Researcher: The target is the ribonuclease VapC from Pseudomonadota.

Target sequence: MTIFFDTNVLVYAQGPGIKGDKARQALTDGGVISVQVVNEFANVLRRKFRLEWNIVAAAVADVRELFDSIRPVDIETHEAAIALAEAHGFSFYDSLIVASALQAGCETLLTEDLQAGRRIDSLVVVNPFAADR

Starting nanobody, numbered sequentially along the chain: QVQLQESGGGLVQAGGSLRLSCAASGSIEFFILVGWYRQAPGKQREFVAISIGGVIEYAGSVKGRFTISRDNAKNTVYLQMNSLEPEDTAVYYCNVGRTLGWYWGQGTQVTVSA

Folding the sequences together gives this model.
């Protein structure tokens, strides 16, 4: 099973509490992300957590070690994202994440932001932070 | 591999103070996250204090009484605990993280008598 991770999972993994625990557990076996996810993560580390650039670079290197694949974002991904935004009403940046996950052949997208259980072609959106029933 | 050594626990009367220390050693060049958790008998481990870069957060039950700090030169994290209450009795665990790796100490007992 190939899992694509949205940025918010990486960000929650840096913090305490139940969401932090769930994010860290979800990341245990790695998976797939895109350069967009890495860029957004670096931005959060810099702006929200005020880490110096040398530390941000080291943290991004750690992310690269965990993930089997970090996908580029190219014009084909951009075009697919436009089509997904039109078809599904996602925000454009969410559509880029979905497009990247589909192009990578992932079966699952882990994120807080999209509706859990939603299926886009072969991809299922899962919210790892949803409360257990 | 990171190893954490907590110290400074013990028995104290209500209203008293303790300072916990957590010295980190091993093959790690930096920590993004440093924190303290505690586990009282019969309860789940709970968040006490965390520092992520320059952002500090405390559990509501300890805010204003506990202070987390770190000394980067000594690679040591501290928890200053003031105005201790019997409800603070627990094993306190040091926690550090490097991006996606989280490491825990063995714990130190803090006991607050009435």
């Amino acid at each position: 099973m190939t899992i694509f991770f949205d940025t918010n999972v990486l960000v929650y993994a840096q913090g305490p509490g139940i969401k932090g625990d769930k994010a860290r557990q979800a990341l245990t076996d790695g998976g797939v992300i895109s350069v967009q996810v890495v860029n957004e993560f670096a931005n959060v580390l810099r702006r929200k957590f005020r880490l110096e650039w040398n530390i941000v670079a080291a943290a991004v290197a750690d992310v690269r070690e965990l993930f089997d694949s970090i996908r580029p974002v190219d014009i084909e991904t951009h075009e697919a994202a436009i089509a997904l935004a039109e078809a599904h009403g996602f925000s454009f940046y969410d559509s880029l994440i979905v497009a990247s996950a589909l192009q990578a052949g992932c079966e699952t997208l882990l994120t807080e932001d999209l509706q859990a259980g939603r299926r886009i072609d072969s991809l299922v959106v899962v919210n790892p932070f949803a409360a257990d029933r | 591999q990171v190893q954490l050594q907590e110290s400074g626990g013990g028995l104290v009367q209500a209203g008293g103070s303790l300072r916990l220390s957590c010295a980190a050693s091993g093959s790690i060049e930096f920590f993004i996250l440093v924190g303290w958790y505690r586990q009282a008998p019969g309860k789940q481990r709970e968040f006490v204090a965390i520092s992520i870069g320059g952002v500090i957060e405390y559990a509501g039950s300890v805010k204003g009484r506990f202070t987390i700090s770190r000394d980067n030169a000594k690679n040591t994290v501290y928890l200053q605990m003031n105005s201790l209450e019997p409800e603070d009795t627990a094993v306190y665990y040091c926690n550090v993280g490097r991006t996606l790796g989280w490491y825990w100490g063995q714990g130190t007992q803090v006991t607050v008598s009435a």

Modeller: All structures and binding effects here are computed, and none has been tested experimentally.

Researcher: What does E29Y do in the nanobody's CDR1?

Modeller: It is predicted to strengthen binding. Glu29 has no stable contact, whereas Tyr29 hydrogen-bonds to target Asn54 and rests against both that residue and Ile55. A ring with a polar tip seems to suit this partly polar, partly hydrophobic helix surface. The Tyr29 design becomes the current lead.

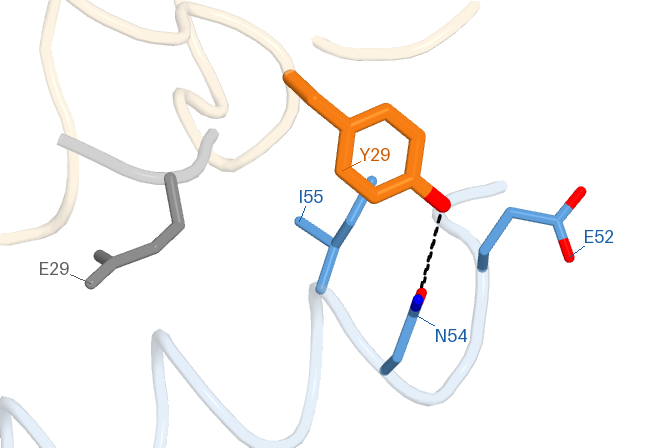
E29Y near target Glu52, Asn54 and Ile55, with the old binder overlaid on the new pose, the old side chain gray, the new one orange and target residues blue. These views use one predicted model apiece and draw its polar contacts as dashes; some don't hold up in repeat predictions, and the text doesn't count them.

Researcher: And T99G, in CDR3?

Modeller: Predicted binding is essentially unchanged, so the current lead stays. Thr99 touches and hydrogen-bonds to target Asp62. Glycine gives that up but keeps the backbone hydrogen bond to target Gln14, which suggests the main chain matters more here than the side chain.

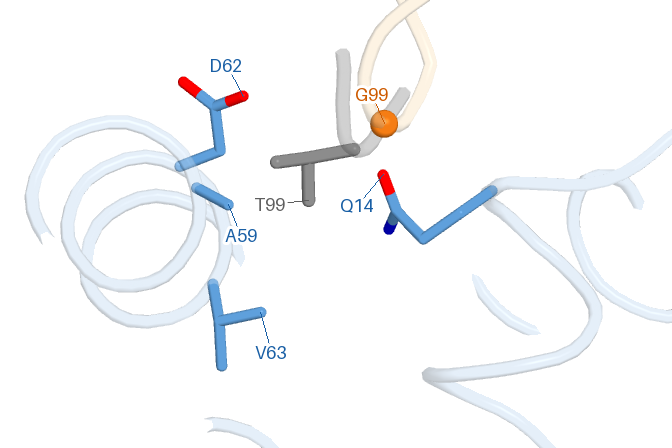
T99G with target Gln14, Ala59, Asp62 and Val63.

Researcher: How does Y29W fare?

Modeller: Predicted affinity falls sharply, and Tyr29 stays. The tryptophan design has no reliable pose, so its contacts are uncertain. Its larger ring lacks a hydroxyl and may be unable to reproduce tyrosine's fit against target Asn54 and Ile55.

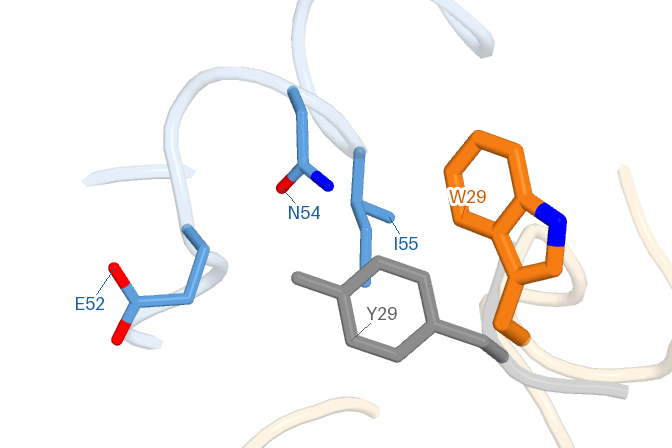
Y29W with target Glu52, Asn54 and Ile55.

Researcher: What about W102Q in CDR3?

Modeller: It is predicted to weaken binding and is not kept. Both side chains lie against target Arg24, though glutamine offers no aromatic face to the charged group. Elsewhere, binder Phe30 loses target Asn54, and binder Arg98 loses target Ala58 and Ala59, so the cost may be spread across the interface.

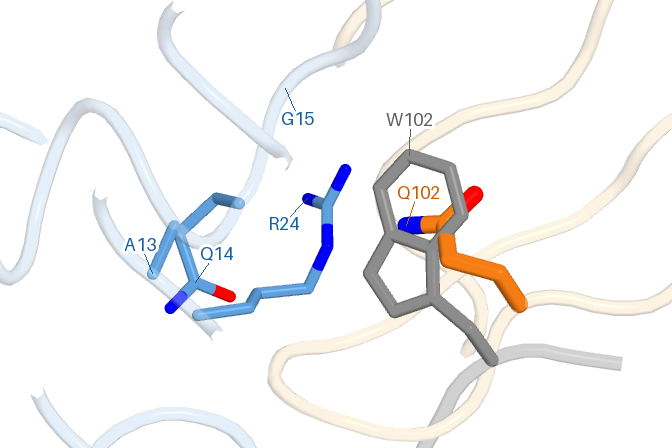
W102Q with target Ala13, Gln14, Gly15 and Arg24.

Researcher: What comes of G53M in CDR2?

Modeller: Predicted binding is greatly reduced, so Gly53 remains. Glycine only grazes target Phe49 and Leu51, and the methionine design cannot be placed with confidence. There may be no room for a long side chain, or the loop may need glycine's backbone freedom.

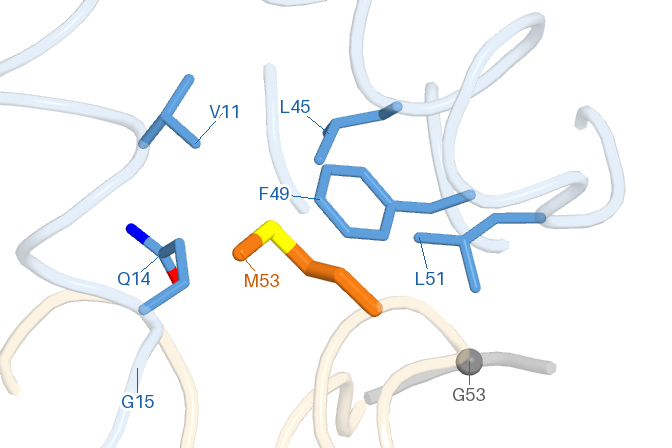
G53M with target Val11, Gln14, Gly15, Leu45, Phe49 and Leu51.

Researcher: And G101R in CDR3?

Modeller: This substitution is predicted to boost binding. Gly101 has no lasting contact, but arginine reaches target Asp62 and Glu65 and forms salt bridges with both. Its positive charge complements this acidic stretch of helix, apparently outweighing binder Phe30's lost contact with target Ala58. Arg101 joins the current lead.

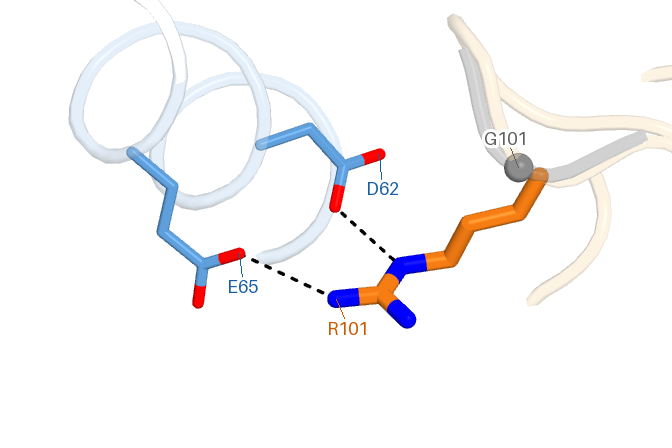
G101R with target Asp62 and Glu65.

Researcher: What happens with I52V in CDR2 together with W102Q?

Modeller: Predicted affinity rises, and both enter the current lead. Valine still sits against target Phe49 with one carbon fewer. Gln102 keeps tryptophan's contact with target Arg24 but loses Gly15, while binder Ile32 gains target Ile55. These small shifts do not clearly explain the gain. W102Q alone was unfavorable before Arg101 arrived, but valine is not tested alone, so neither substitution can take the credit.

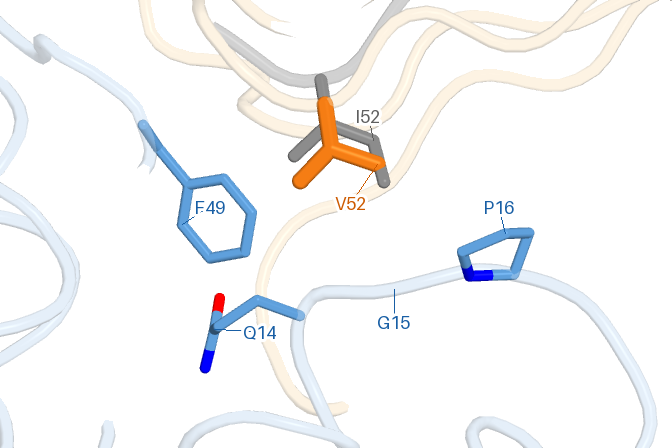
I52V with target Gln14, Gly15, Pro16 and Phe49.

Researcher: How about Y29L with F30K in CDR1?

Modeller: The pair is predicted to diminish binding, and neither is kept. Tyr29 and Phe30 both press against target Asn54 and Ile55, whereas leucine and lysine only brush them, and the hydrogen bond to Asn54 disappears. The rings probably cover this helix better, though their separate contributions are unresolved.

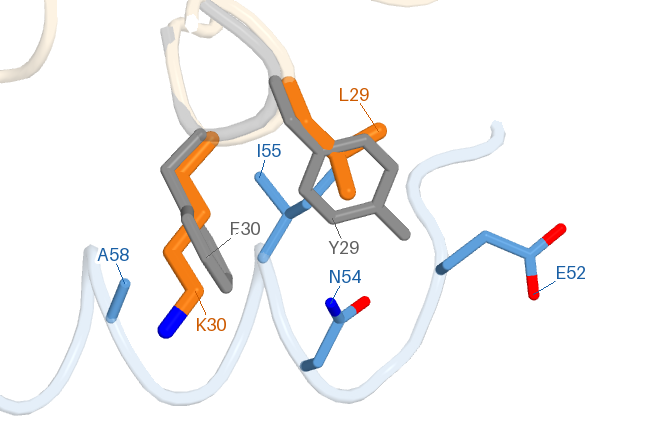
Y29L and F30K with target Glu52, Asn54, Ile55 and Ala58.

Researcher: What does L33I do in CDR1?

Modeller: Predicted binding is reduced, so Leu33 stays. Leucine lies over target Gly15 and Pro16, while isoleucine shifts to Gln14 and Gly15. Binder Val52 picks up Pro16, apparently without compensating. The two isomers are similarly hydrophobic, so branching nearer the backbone probably fits this target loop less well.

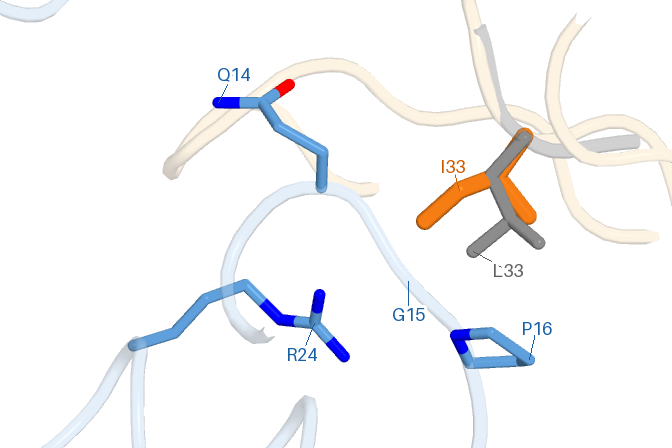
L33I with target Gln14, Gly15, Pro16 and Arg24.

Researcher: And G54V in CDR2?

Modeller: Predicted affinity holds about level, and the current lead stands. The main-chain hydrogen bond with target Phe49 survives. Valine loses glycine's backbone hydrogen bond to target Arg50 but nestles against both residues, and binder Val55 gains target Lys48. The gains and the loss may cancel.

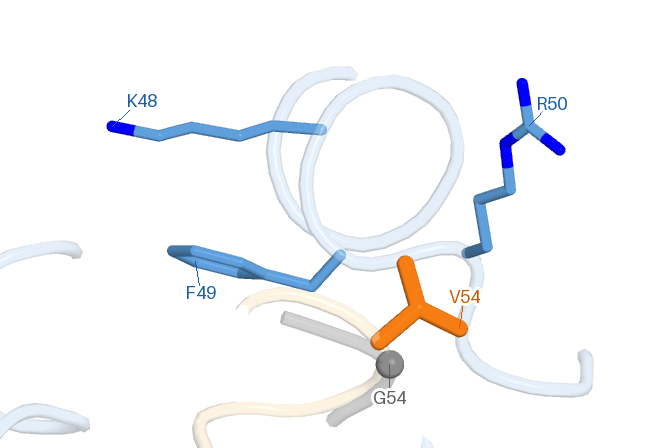
G54V with target Lys48, Phe49 and Arg50.

Researcher: What about combining Y29S and V52K?

Modeller: Together they are predicted to weaken binding, and both are dropped. Serine loses tyrosine's hold on target Asn54 and hardly reaches Ile55, so a hydroxyl alone seems insufficient. Lys52 still meets target Phe49, but brings a charge to a hydrophobic contact, and binder Val55 loses that ring. Either substitution could be responsible.

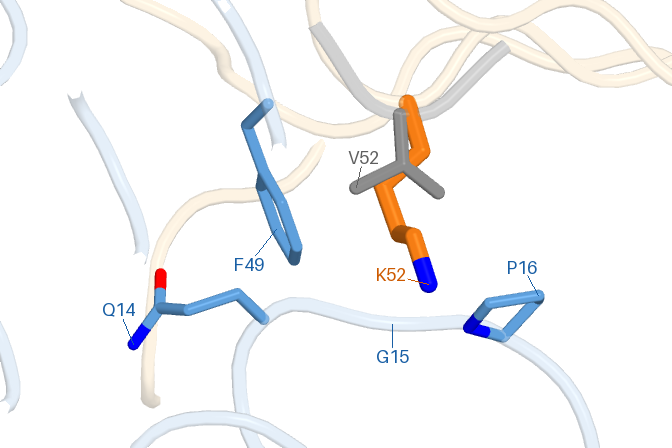
V52K with target Gln14, Gly15, Pro16 and Phe49.

Researcher: How does F31L fare in CDR1?

Modeller: Predicted binding is about the same, and Phe31 is retained. Neither side chain makes a persistent contact with the target, which probably explains the tolerance.

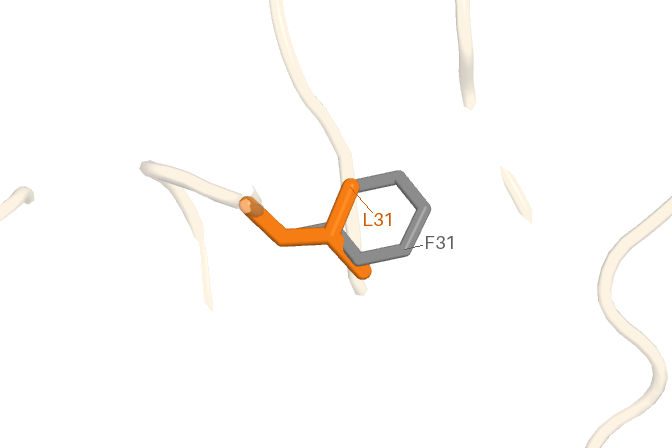
F31L, with no target residue close enough to be drawn.

Researcher: And I32L in CDR1 with G54S?

Modeller: Predicted affinity falls, so neither is adopted. Leu32 keeps isoleucine's contacts with target Gln14, Leu51 and Ile55 and adds Ala59. Ser54 keeps the main-chain bond to target Phe49 and adds a side-chain bond to that residue's backbone, but loses the bond to Arg50. In CDR3, Thr99 loses its backbone bond to target Gln14, and Arg98 loses target Ala58. That disturbance may outweigh the new contacts, though it cannot be assigned to one substitution.

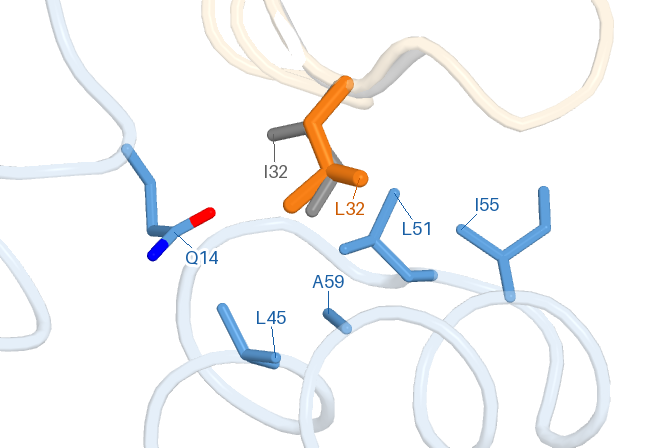
I32L with target Gln14, Leu45, Leu51, Ile55 and Ala59.

Researcher: What does G54A do?

Modeller: It leaves predicted binding much as it is, so Gly54 stays. Like valine, alanine preserves the main-chain bond with target Phe49 and trades the hydrogen bond to Arg50 for a packing contact. A small side chain seems acceptable here without adding anything.

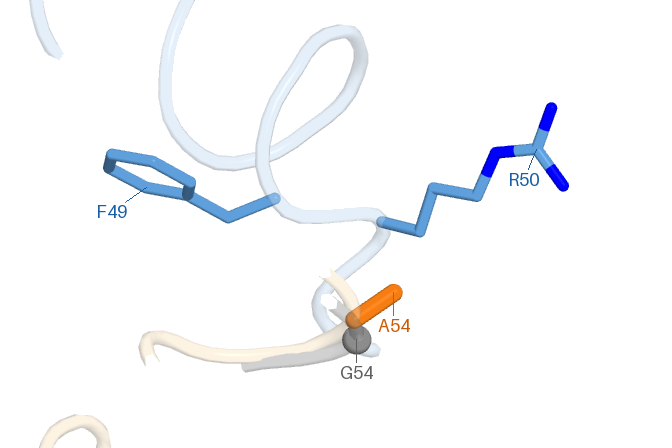
G54A with target Phe49 and Arg50.

Researcher: What happens with Y29E?

Modeller: Restoring the starting residue is predicted to diminish binding, and Tyr29 is kept. Glutamate holds on to neither target Asn54 nor Ile55. Binder Phe30, Ile32 and Leu33 also lose contacts, which suggests that tyrosine helps seat CDR1 as a whole.

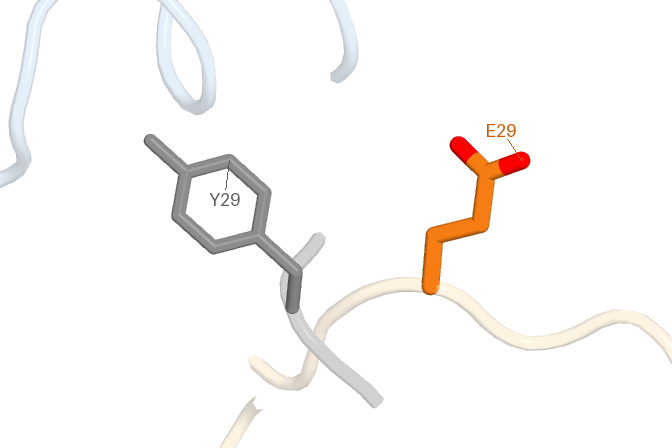
Y29E, with the old binder overlaid on the new pose and no target residue near enough to be drawn.

Researcher: And V55I in CDR2?

Modeller: Predicted binding is effectively unchanged, so the current lead keeps Val55. Both branched hydrophobic side chains rest on target Phe49, and the extra carbon finds no new partner.

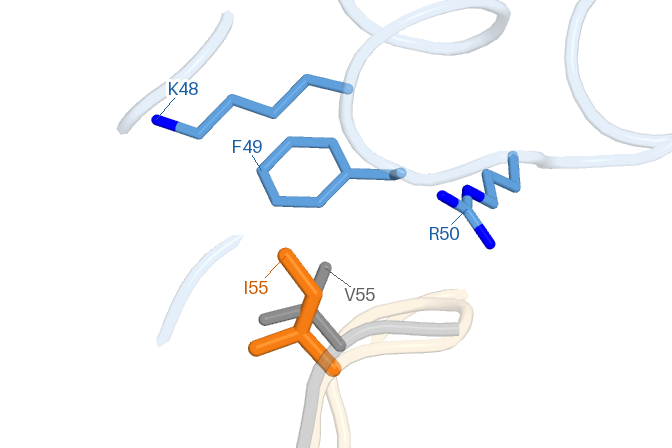
V55I with target Lys48, Phe49 and Arg50.

Researcher: How does L33I fare alongside G54E?

Modeller: Predicted binding is reduced, and neither is carried forward. Ile33 touches target Gln14 instead of Gly15 and Pro16. Glu54 keeps the main-chain bond with target Phe49 and lies against Arg50, but loses the hydrogen bond to it and forms no salt bridge. L33I is unfavorable alone and could account for the decline, leaving glutamate's own effect unclear.

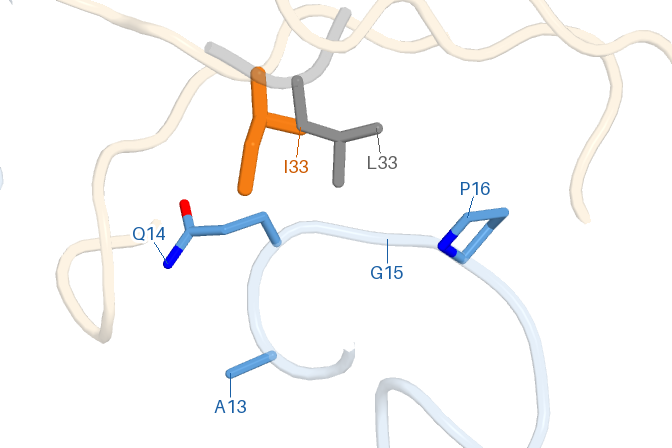
L33I with target Ala13, Gln14, Gly15 and Pro16.

Researcher: Which design comes out best overall?

Modeller: The one carrying E29Y, I52V, G101R and W102Q. Its predicted binding is greatly improved over the start, and its interface is modelled with confidence. The Arg101 salt bridges seen in the G101R round are not among its stable contacts, however, so their lasting role is uncertain.

Its sequence is: QVQLQESGGGLVQAGGSLRLSCAASGSIYFFILVGWYRQAPGKQREFVAISVGGVIEYAGSVKGRFTISRDNAKNTVYLQMNSLEPEDTAVYYCNVGRTLRQYWGQGTQVTVSA

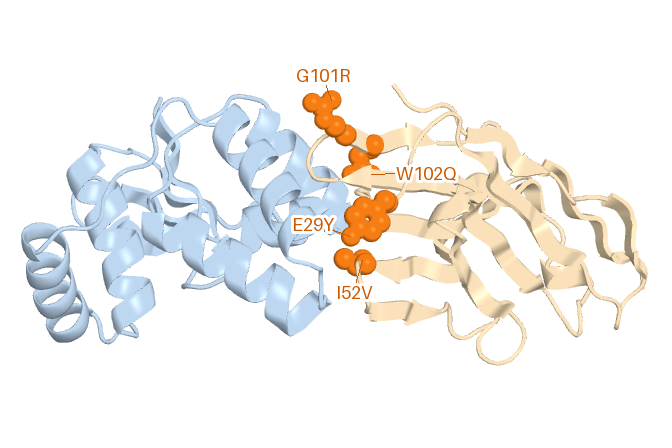
The whole final complex, with the target pale blue, the binder pale orange and side chains that differ from the start as orange spheres.

Researcher: So what does this target want from a binder?

Modeller: In CDR1, the predictions favor Tyr29, with Phe30 beside it, covering target Asn54 and Ile55. They also favor hydrophobic Ile32 against target Leu51 and Ile55, and Leu33 over target Gly15 and Pro16.

In CDR2, they favor compact hydrophobic side chains at 52 and 55 around target Phe49, glycine at 53, and a backbone at 54 that hydrogen-bonds to Phe49. In CDR3, they favor arginines at 98 and 101 near the target's acidic Asp62 and Glu65, and a backbone bond from 99 to target Gln14. Binder Leu100 lies against target Arg24 and Leu66, and Gln102 against Arg24, though that glutamine is favorable only in combination.

Binder positions 31, 54, 55 and 99 tolerate some change without predicted gain. The predictions argue against tryptophan or glutamate at 29, methionine at 53, isoleucine at 33, and paired substitutions that remove Tyr29.